Student: One arginine stands out at this site, sitting on a loop while the other site residues lie in helices. It belongs to our target, a zinc finger DksA/TraR C4-type domain-containing protein from Microbacteriaceae.

The target sequence is: MTPGTLTATERRRLRELLHKKRLATKEQQAALGDVMNDIRDARTDTQADDEHDPEGPTMSSEWSRITGLQGEAEGELLEIDRALNRLDDGSFGVCARCGNPIGVERLKARPTTELCISCARLAESG

The starting minibinder, 71 residues long, is: SALAEFARAADELERVLRAKLAAVPGGDGRQRRIVEGYLDLLESYRRGATDPKGARLERRLVRILLALLAR

Predicted complex (target, then binder):
């Protein structure tokens, strides 16, 4: 399979997949916001205290986890937009580190990847 | 009971999340962190569901996440 040479059908399907992924990620962000609001409202309704004294580390940990998930979703949206740009400029499917083809099966499973599996393993840490 | 209903919902959400984690492609660290983050959040909900009132609240939050993630 020639690097950077996707069939028109493959290109169309991957673009559709990226758009579906984009919508799902935006919906996850909204749901996380709803969860945070419901938690805040429920804690206030129980009259926990006037002080903002979440039950110590547990409340802080919950907030930190939700904020972390929102940050990951934002990063995912940026990756999706980068991948759509690479589809548009013709560089999609070429490993940004080594220049070898990423492979259609890897792109189907992880359409935002910019690295082949070998380079991705190196980037996860040595 | 409310505690039993929460435990059932939490177990269902954990099953969905574990299946998603097993399906994460190799080298997809972001997707792995997202799914692991939801598992950590679920564990926090389990610690909060210690009485019937807390269990009803936390079950509602679990059901919201389950409905979203089951798509």
């Amino acid at each position: 399979m020639t690097p950077g040479t996707l069939t028109a059908t493959e290109r169309r399907r991957l673009r559709e997949l990226l758009h579906k992924k984009r919508l799902a990620t935006k919906e996850q962000q909204a749901a996380l916001g709803d969860v945070m609001n419901d938690i805040r409202d429920a804690r206030t309704d129980t009259q926990a205290d006037d002080e903002h004294d979440p039950e110590g580390p547990t409340m802080s940990s919950e907030w930190s986890r939700i904020t972390g998930l929102q940050g990951e979703a934002e990063g995912e949206l940026l990756e999706i937009d980068r991948a759509l740009n690479r589809l548009d400029d013709g560089s999609f499917g070429v490993c940004a580190r080594c220049g070898n083809p990423i492979g259609v099966e890897r792109l189907k499973a992880r359409p935002t990847t910019e690295l082949c599996i070998s380079c991705a393993r190196l980037a996860e840490s040595g | 009971s409310a505690l039993a209903e929460f435990a059932r919902a939490a177990d269902e959400l954990e099953r969905v999340l574990r299946a998603k984690l097993a399906a994460v492609p190799g080298g997809d660290g972001r997707q792995r962190r997202i799914v692991e983050g939801y598992l950590d959040l679920l564990e926090s909900y389990r610690r909060g569901a210690t009485d019937p009132k807390g269990a009803r609240l936390e079950r509602r939050l679990v059901r919201i996440l389950l409905a979203l993630l089951a798509r």

How are its variants judged?

Tutor: That residue is the target's Arg110. All structures and outcomes here are computed, and none reflects a measured affinity. Each design is compared with the parent sequence, meaning the best so far, and replaces it only by ranking better.

Student: The first design changes the binder's Gly26 to Glu in a loop and Arg30 to Lys in helix 2. What happens?

Tutor: It ranks worse. Neither it nor the starting binder can be placed reliably on the target, so contacts cannot say which substitution matters.

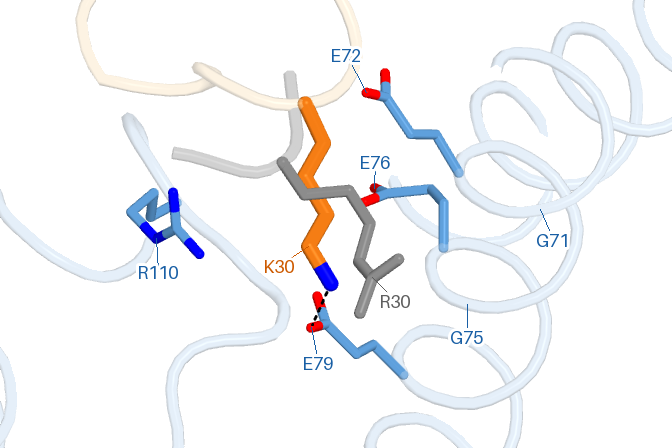
Arg30 to Lys is shown with the old side chain gray, the new one orange, and target residues including Glu72, Glu76 and Glu79 blue. In every panel, a dashed line is a polar contact in that particular model; the text follows the consensus of the predictions, so the two can differ.

Student: What about Ile34 to Arg with Asp40 to Tyr, both in helix 2?

Tutor: Predicted binding is about the same. The pair makes the helix more positive, but the binder's placement stays uncertain, and neither is kept.

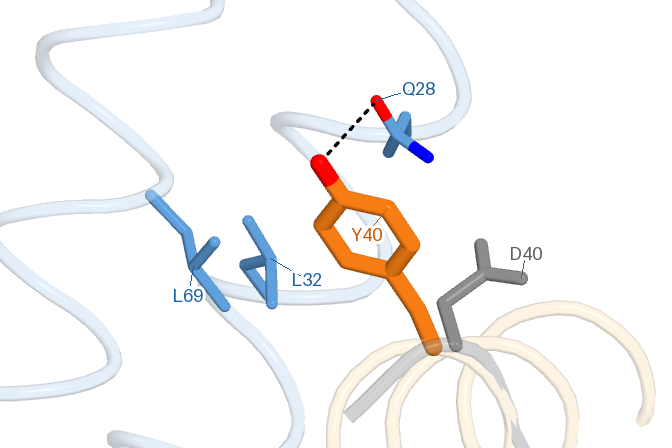
Asp40 to Tyr is shown with target Gln28, Leu32 and Leu69.

Student: And Ser44 to Glu, further along that helix?

Tutor: This is a poorer predicted binder. A small hydroxyl side chain becomes a longer, charged one, with no dependable contacts to explain the decline.

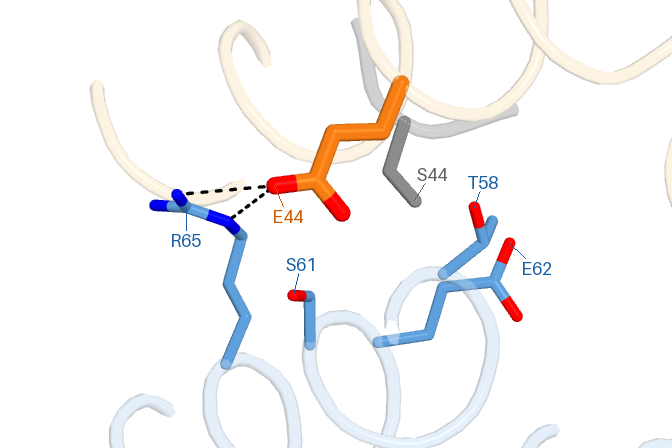
Ser44 to Glu appears with target Thr58, Ser61, Glu62 and Arg65.

Student: How does Asp28 to Gln fare in the loop?

Tutor: Predicted binding is weaker. Losing the negative charge may matter, though the docking is too uncertain to identify a partner.

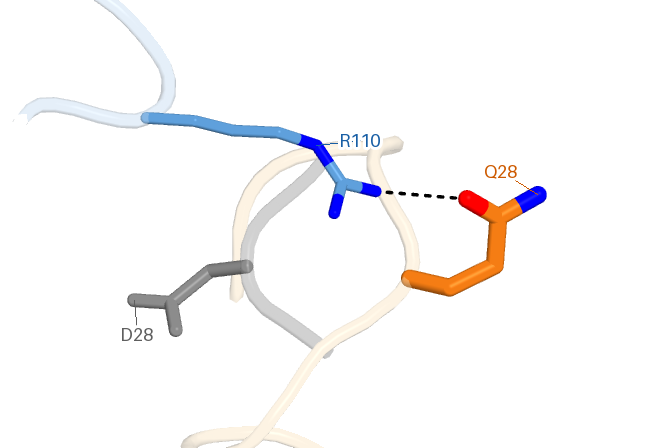
Asp28 to Gln is drawn with target Arg110.

Student: What does Ile34 to Arg do alone?

Tutor: It ranks worse. Since the earlier pair was neutral, Tyr40 may have offset a cost of Arg34, but no trustworthy structure shows how.

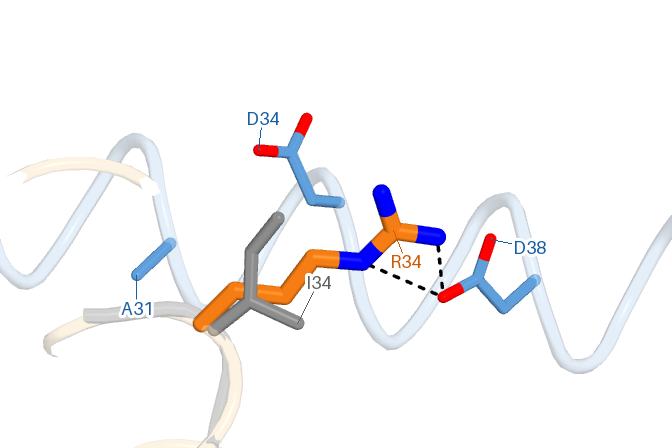
Ile34 to Arg appears with target Ala31, Asp34 and Asp38.

Student: And Arg30 to Met?

Tutor: That is predicted to weaken binding. Methionine keeps a long side chain but drops the charge. Again, the interface is too poorly defined to give a reason.

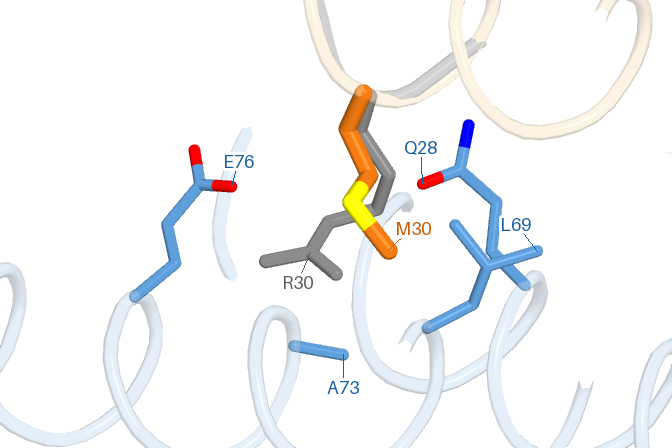
Arg30 to Met is shown with target Gln28, Leu69, Ala73 and Glu76.

Student: What follows from Leu41 to Glu in helix 2?

Tutor: The design is a poorer predicted binder. A carboxylate may be unwelcome where a hydrophobic group sat, although that inference rests on chemistry alone.

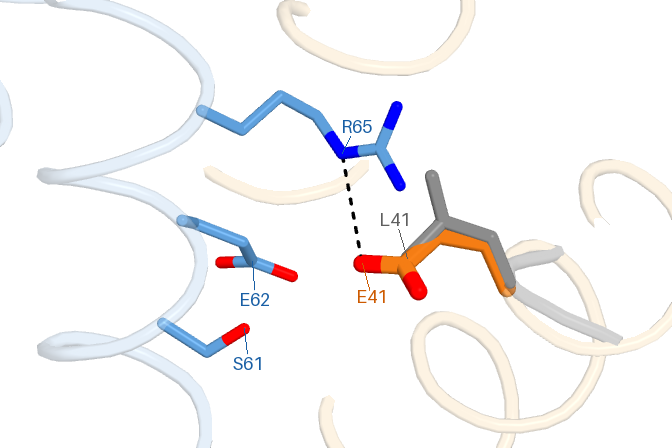
Leu41 to Glu is drawn with target Ser61, Glu62 and Arg65.

Student: How about Ile34 to Val together with Gly37 to Asp, in the same helix?

Tutor: They rank worse, so the starting binder remains the parent sequence. One side chain shrinks and an acid is added, but their effects cannot be separated or traced to contacts.

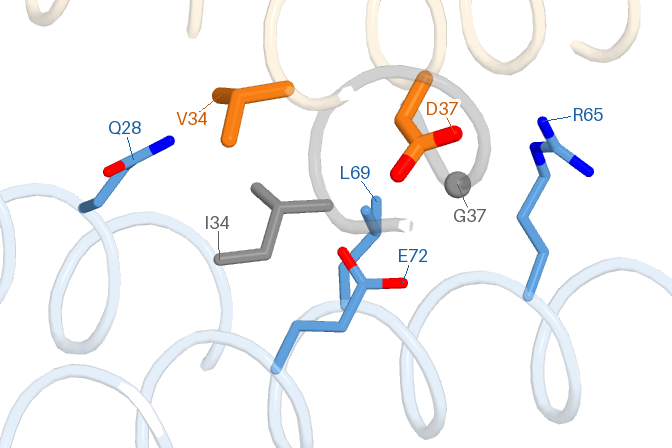
Ile34 to Val and Gly37 to Asp appear with target Gln28, Arg65, Leu69 and Glu72.

Student: What about Gly27 to Asp in the loop?

Tutor: Predicted binding is far stronger, and this becomes the parent sequence. The binder now has a well-defined place on the target. Asp27 forms salt bridges with target Arg106 and Arg110, makes a backbone hydrogen bond to Arg110, and rests against Ala120. Glycine has no side chain to offer these arginines, so the carboxylate plausibly anchors the loop.

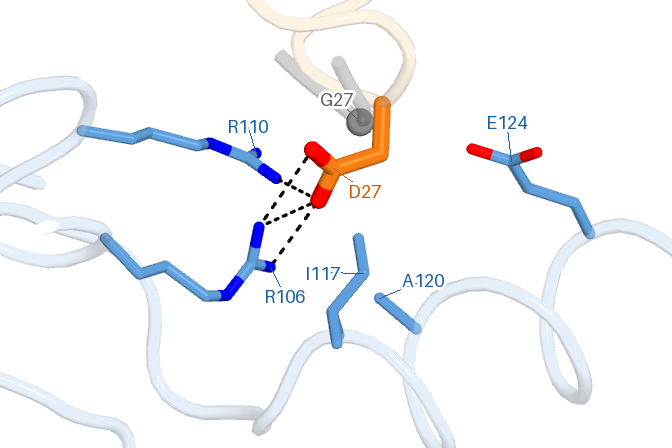
Gly27 to Asp is shown with target residues including Arg106, Arg110 and Ala120.

Student: On that background, what does Ile34 to Lys do?

Tutor: It ranks far worse. Ile34 lies against target Glu72, and with lysine the binder no longer docks reliably. Although lysine could in principle pair with that glutamate, nonpolar packing seems more useful here.

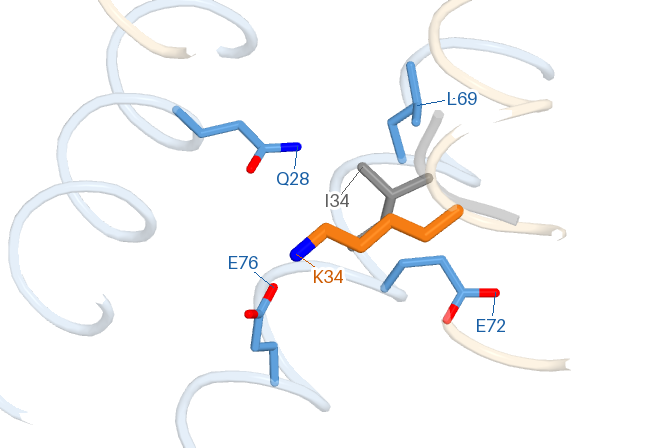
Ile34 to Lys appears with target Gln28, Leu69, Glu72 and Glu76.

Student: And Asp40 to Glu?

Tutor: The ranking is essentially unchanged, so Asp40 stays. Either acid only grazes target Arg65, and the extra reach adds nothing evident.

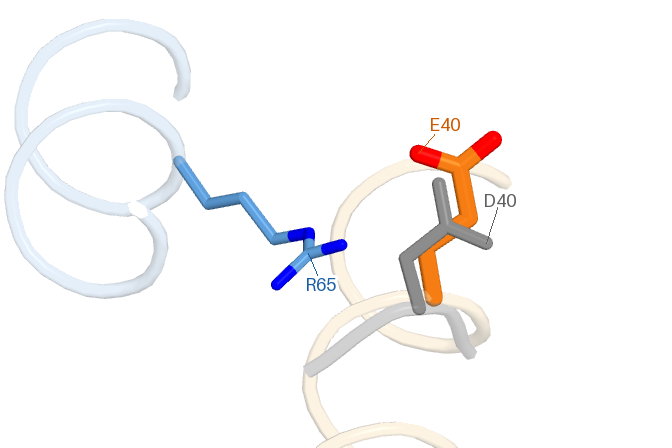
Asp40 to Glu is drawn with target Arg65.

Student: What happens with Gly54 to Ser in helix 3?

Tutor: Predicted binding holds about level, and Gly54 stays. Neither residue contacts the target consistently. Elsewhere, binder Leu68 and Arg71 meet target Gln28 and Glu27 respectively, while binder Asp27 leaves target Ala120.

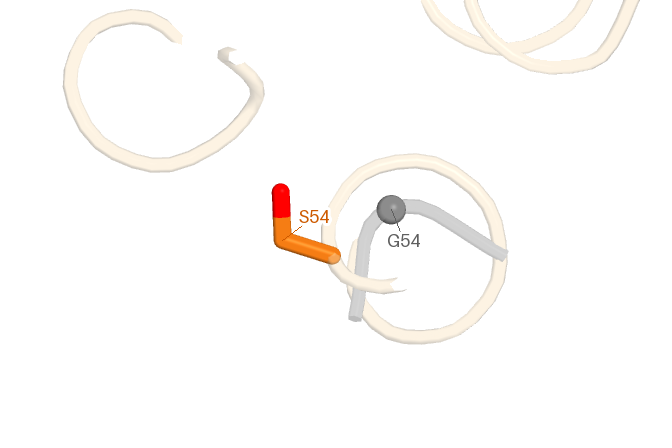
Gly54 to Ser is shown with no target residue near enough to draw.

Student: How does Ile34 to Met compare?

Tutor: It ranks about the same and is not kept. Methionine preserves the contact with target Glu72 and reaches Ala73, while binder Lys53 gains a hydrogen bond to target Thr46. Tolerance of methionine, unlike lysine or arginine alone, suggests a preference for nonpolar side chains.

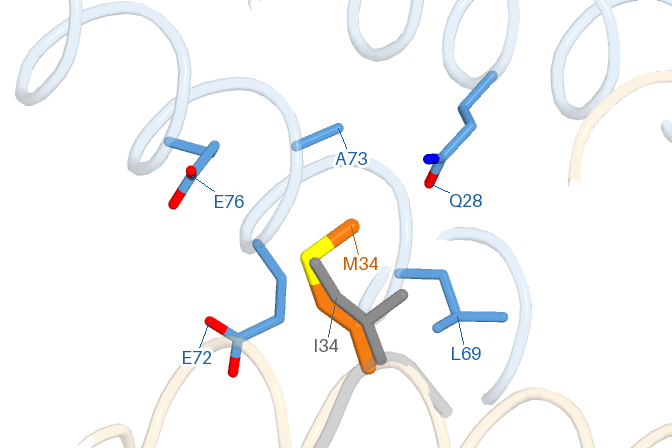
Ile34 to Met appears with target residues including Glu72 and Ala73.

Student: What about Arg30 to Ala combined with Arg60 to Lys in helix 3?

Tutor: Predicted binding is far weaker, and the binder's position becomes uncertain. In the parent sequence, Arg30 forms salt bridges with target Glu72 and Glu79, hydrogen bonds to the Glu72 backbone, and lies along Gly75 and Glu76. Binder Arg60 pairs with target Asp38 and touches Val35. Alanine cannot supply that Arg30 network, a plausible cause, but Lys60 may contribute too.

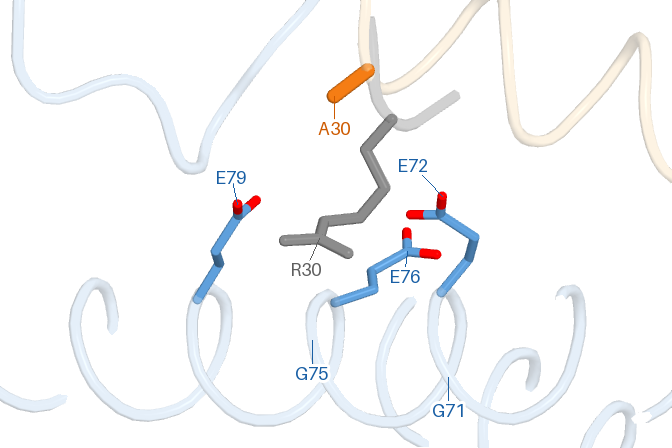
Arg30 to Ala is drawn with target residues including Glu72, Gly75, Glu76 and Glu79.

Student: And Asp28 to Gly?

Tutor: This design ranks worse. Asp28 forms a salt bridge with target Arg110, which glycine hardly reaches. Binder Asp27 also loses its bridge to Arg110, and a new one between binder Arg30 and target Glu76 apparently fails to compensate. The neighbouring aspartates seem to hold Arg110 jointly.

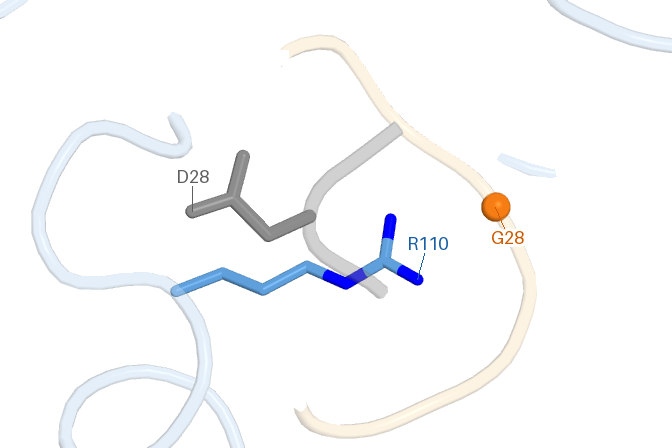
Asp28 to Gly is shown with target Arg110.

Student: What do Ile64 to Lys and Leu69 to His do in helix 3?

Tutor: Together they are predicted to strengthen binding, and both enter the parent sequence. Ile64 has no lasting target contact, whereas Lys64 lies against target Asp34 and forms a salt bridge with Asp38. Position 69 makes no persistent contact before or after, though binder Leu68 gains target Glu27 and Gln28. Charge pairing is a likely explanation, but neither substitution is tested alone.

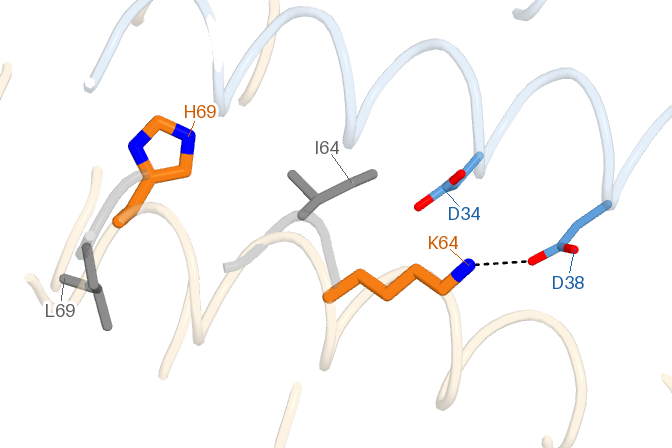
Ile64 to Lys and Leu69 to His appear with target Asp34 and Asp38.

Student: How about Leu68 to Val, in the same helix?

Tutor: It gives a better predicted binder and is carried forward. Valine keeps leucine's contacts with target Glu27 and Gln28 and adds Ala31. Binder Leu65 now meets target Val35, and binder His69 meets target Gln28, which loses its hydrogen bond from binder Tyr38. The shorter side chain may let the helices settle closer.

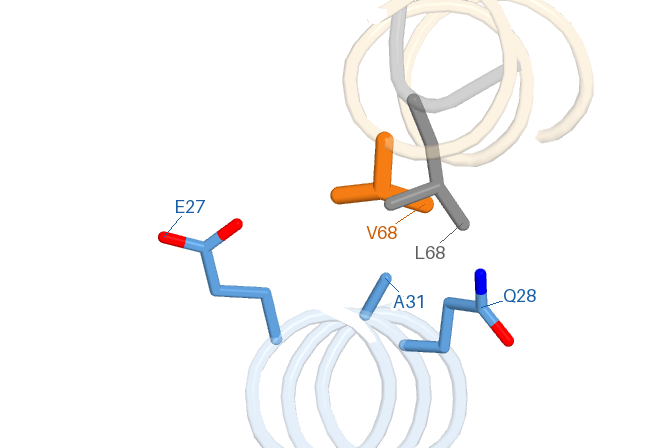
Leu68 to Val is drawn with target Glu27, Gln28 and Ala31.

Student: And Tyr45 to Met in helix 2, with Leu57 to Phe in helix 3?

Tutor: The pair ranks better, and both join the parent sequence. Met45 still touches target Glu62 but lacks tyrosine's hydrogen bond to it. Leu57 reaches only target Ala42, while Phe57 also covers Asp38, Ile39 and Met59. Binder Ser44 gains hydrogen bonds to target Ser61 and Arg65, and binder Asp40 settles against that arginine. The ring probably fills a largely hydrophobic patch better, though the gain cannot be assigned to either substitution.

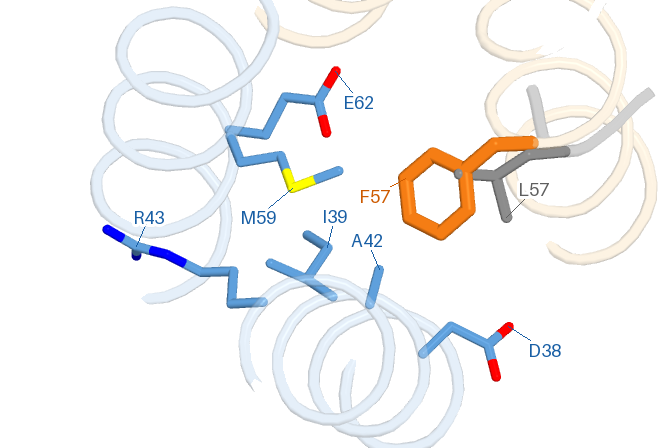
Leu57 to Phe appears with target residues including Asp38, Ile39, Ala42 and Met59.

Student: What does Leu61 to Gln do in helix 3?

Tutor: Predicted binding is much the same, so Leu61 stays. Leucine contacts target Val35, Asp38 and Ile39, whereas glutamine gives up Ile39 and hydrogen bonds to Asp38. Binder Lys64 gains packing and a backbone hydrogen bond at target Asp34, but binder Leu65 loses target Val35, and binder Asp27 approaches the like-charged target Glu124. These changes may cancel.

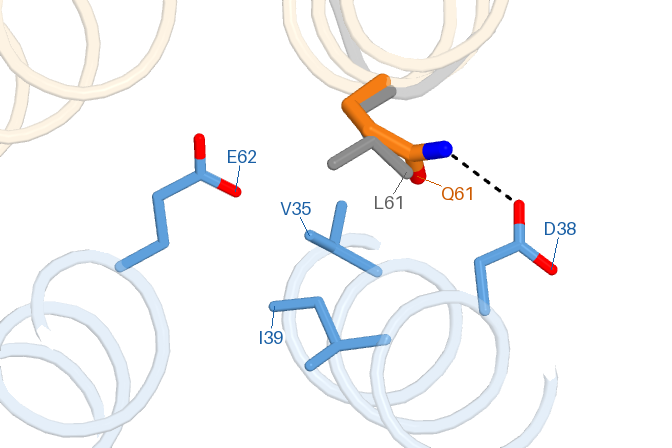
Leu61 to Gln is shown with target Val35, Asp38, Ile39 and Glu62.

Student: Which design ranks best overall?

Tutor: The one carrying Gly27 to Asp, Tyr45 to Met, Leu57 to Phe, Ile64 to Lys, Leu68 to Val and Leu69 to His. It ranks far better than the start, and its interface is predicted with confidence.

Its sequence is: SALAEFARAADELERVLRAKLAAVPGDDGRQRRIVEGYLDLLESMRRGATDPKGARFERRLVRKLLAVHAR

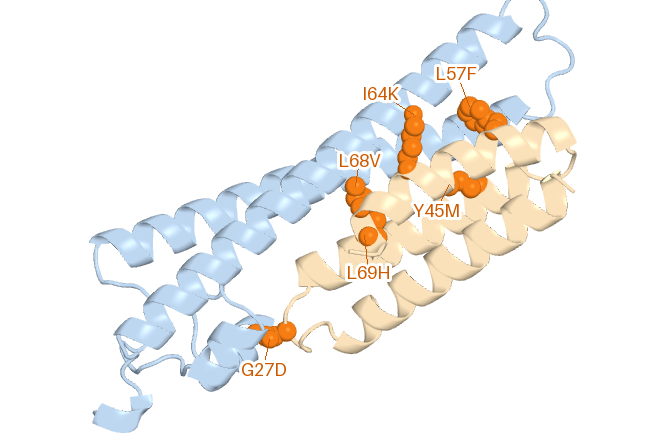
The whole final complex shows the target in pale blue, the binder in pale orange, and side chains differing from the start as orange spheres.

Student: So what does this target want from a binder?

Tutor: The predictions favor matched charges around a hydrophobic middle. In the binder's loop, they favor Asp27 facing target Arg106 and Arg110, with Asp28 also engaging Arg110.

In helix 2, the modelled interface uses Arg30 against target Glu72 and Glu79, with binder Arg33 also pairing with Glu72. Binder position 34 suits isoleucine or methionine. Binder Tyr38 covers target Leu32 and Leu69, and binder Leu41 lies against target Glu62, Arg65 and Ile66.

In helix 3, the favored design sets basic Arg60 and Lys64 beside target Asp38, aromatic Phe57 over target Ile39, Ala42 and Met59, and compact Val68 by target Ala31. The evidence for positions 57, 60 and 64 comes from paired substitutions. Glu40, Ser54 and Gln61 are each tolerated in the binder without benefit.

The predictions disfavor removing the loop's acids, replacing Arg30, or putting a positive charge at position 34 or a negative one at position 41.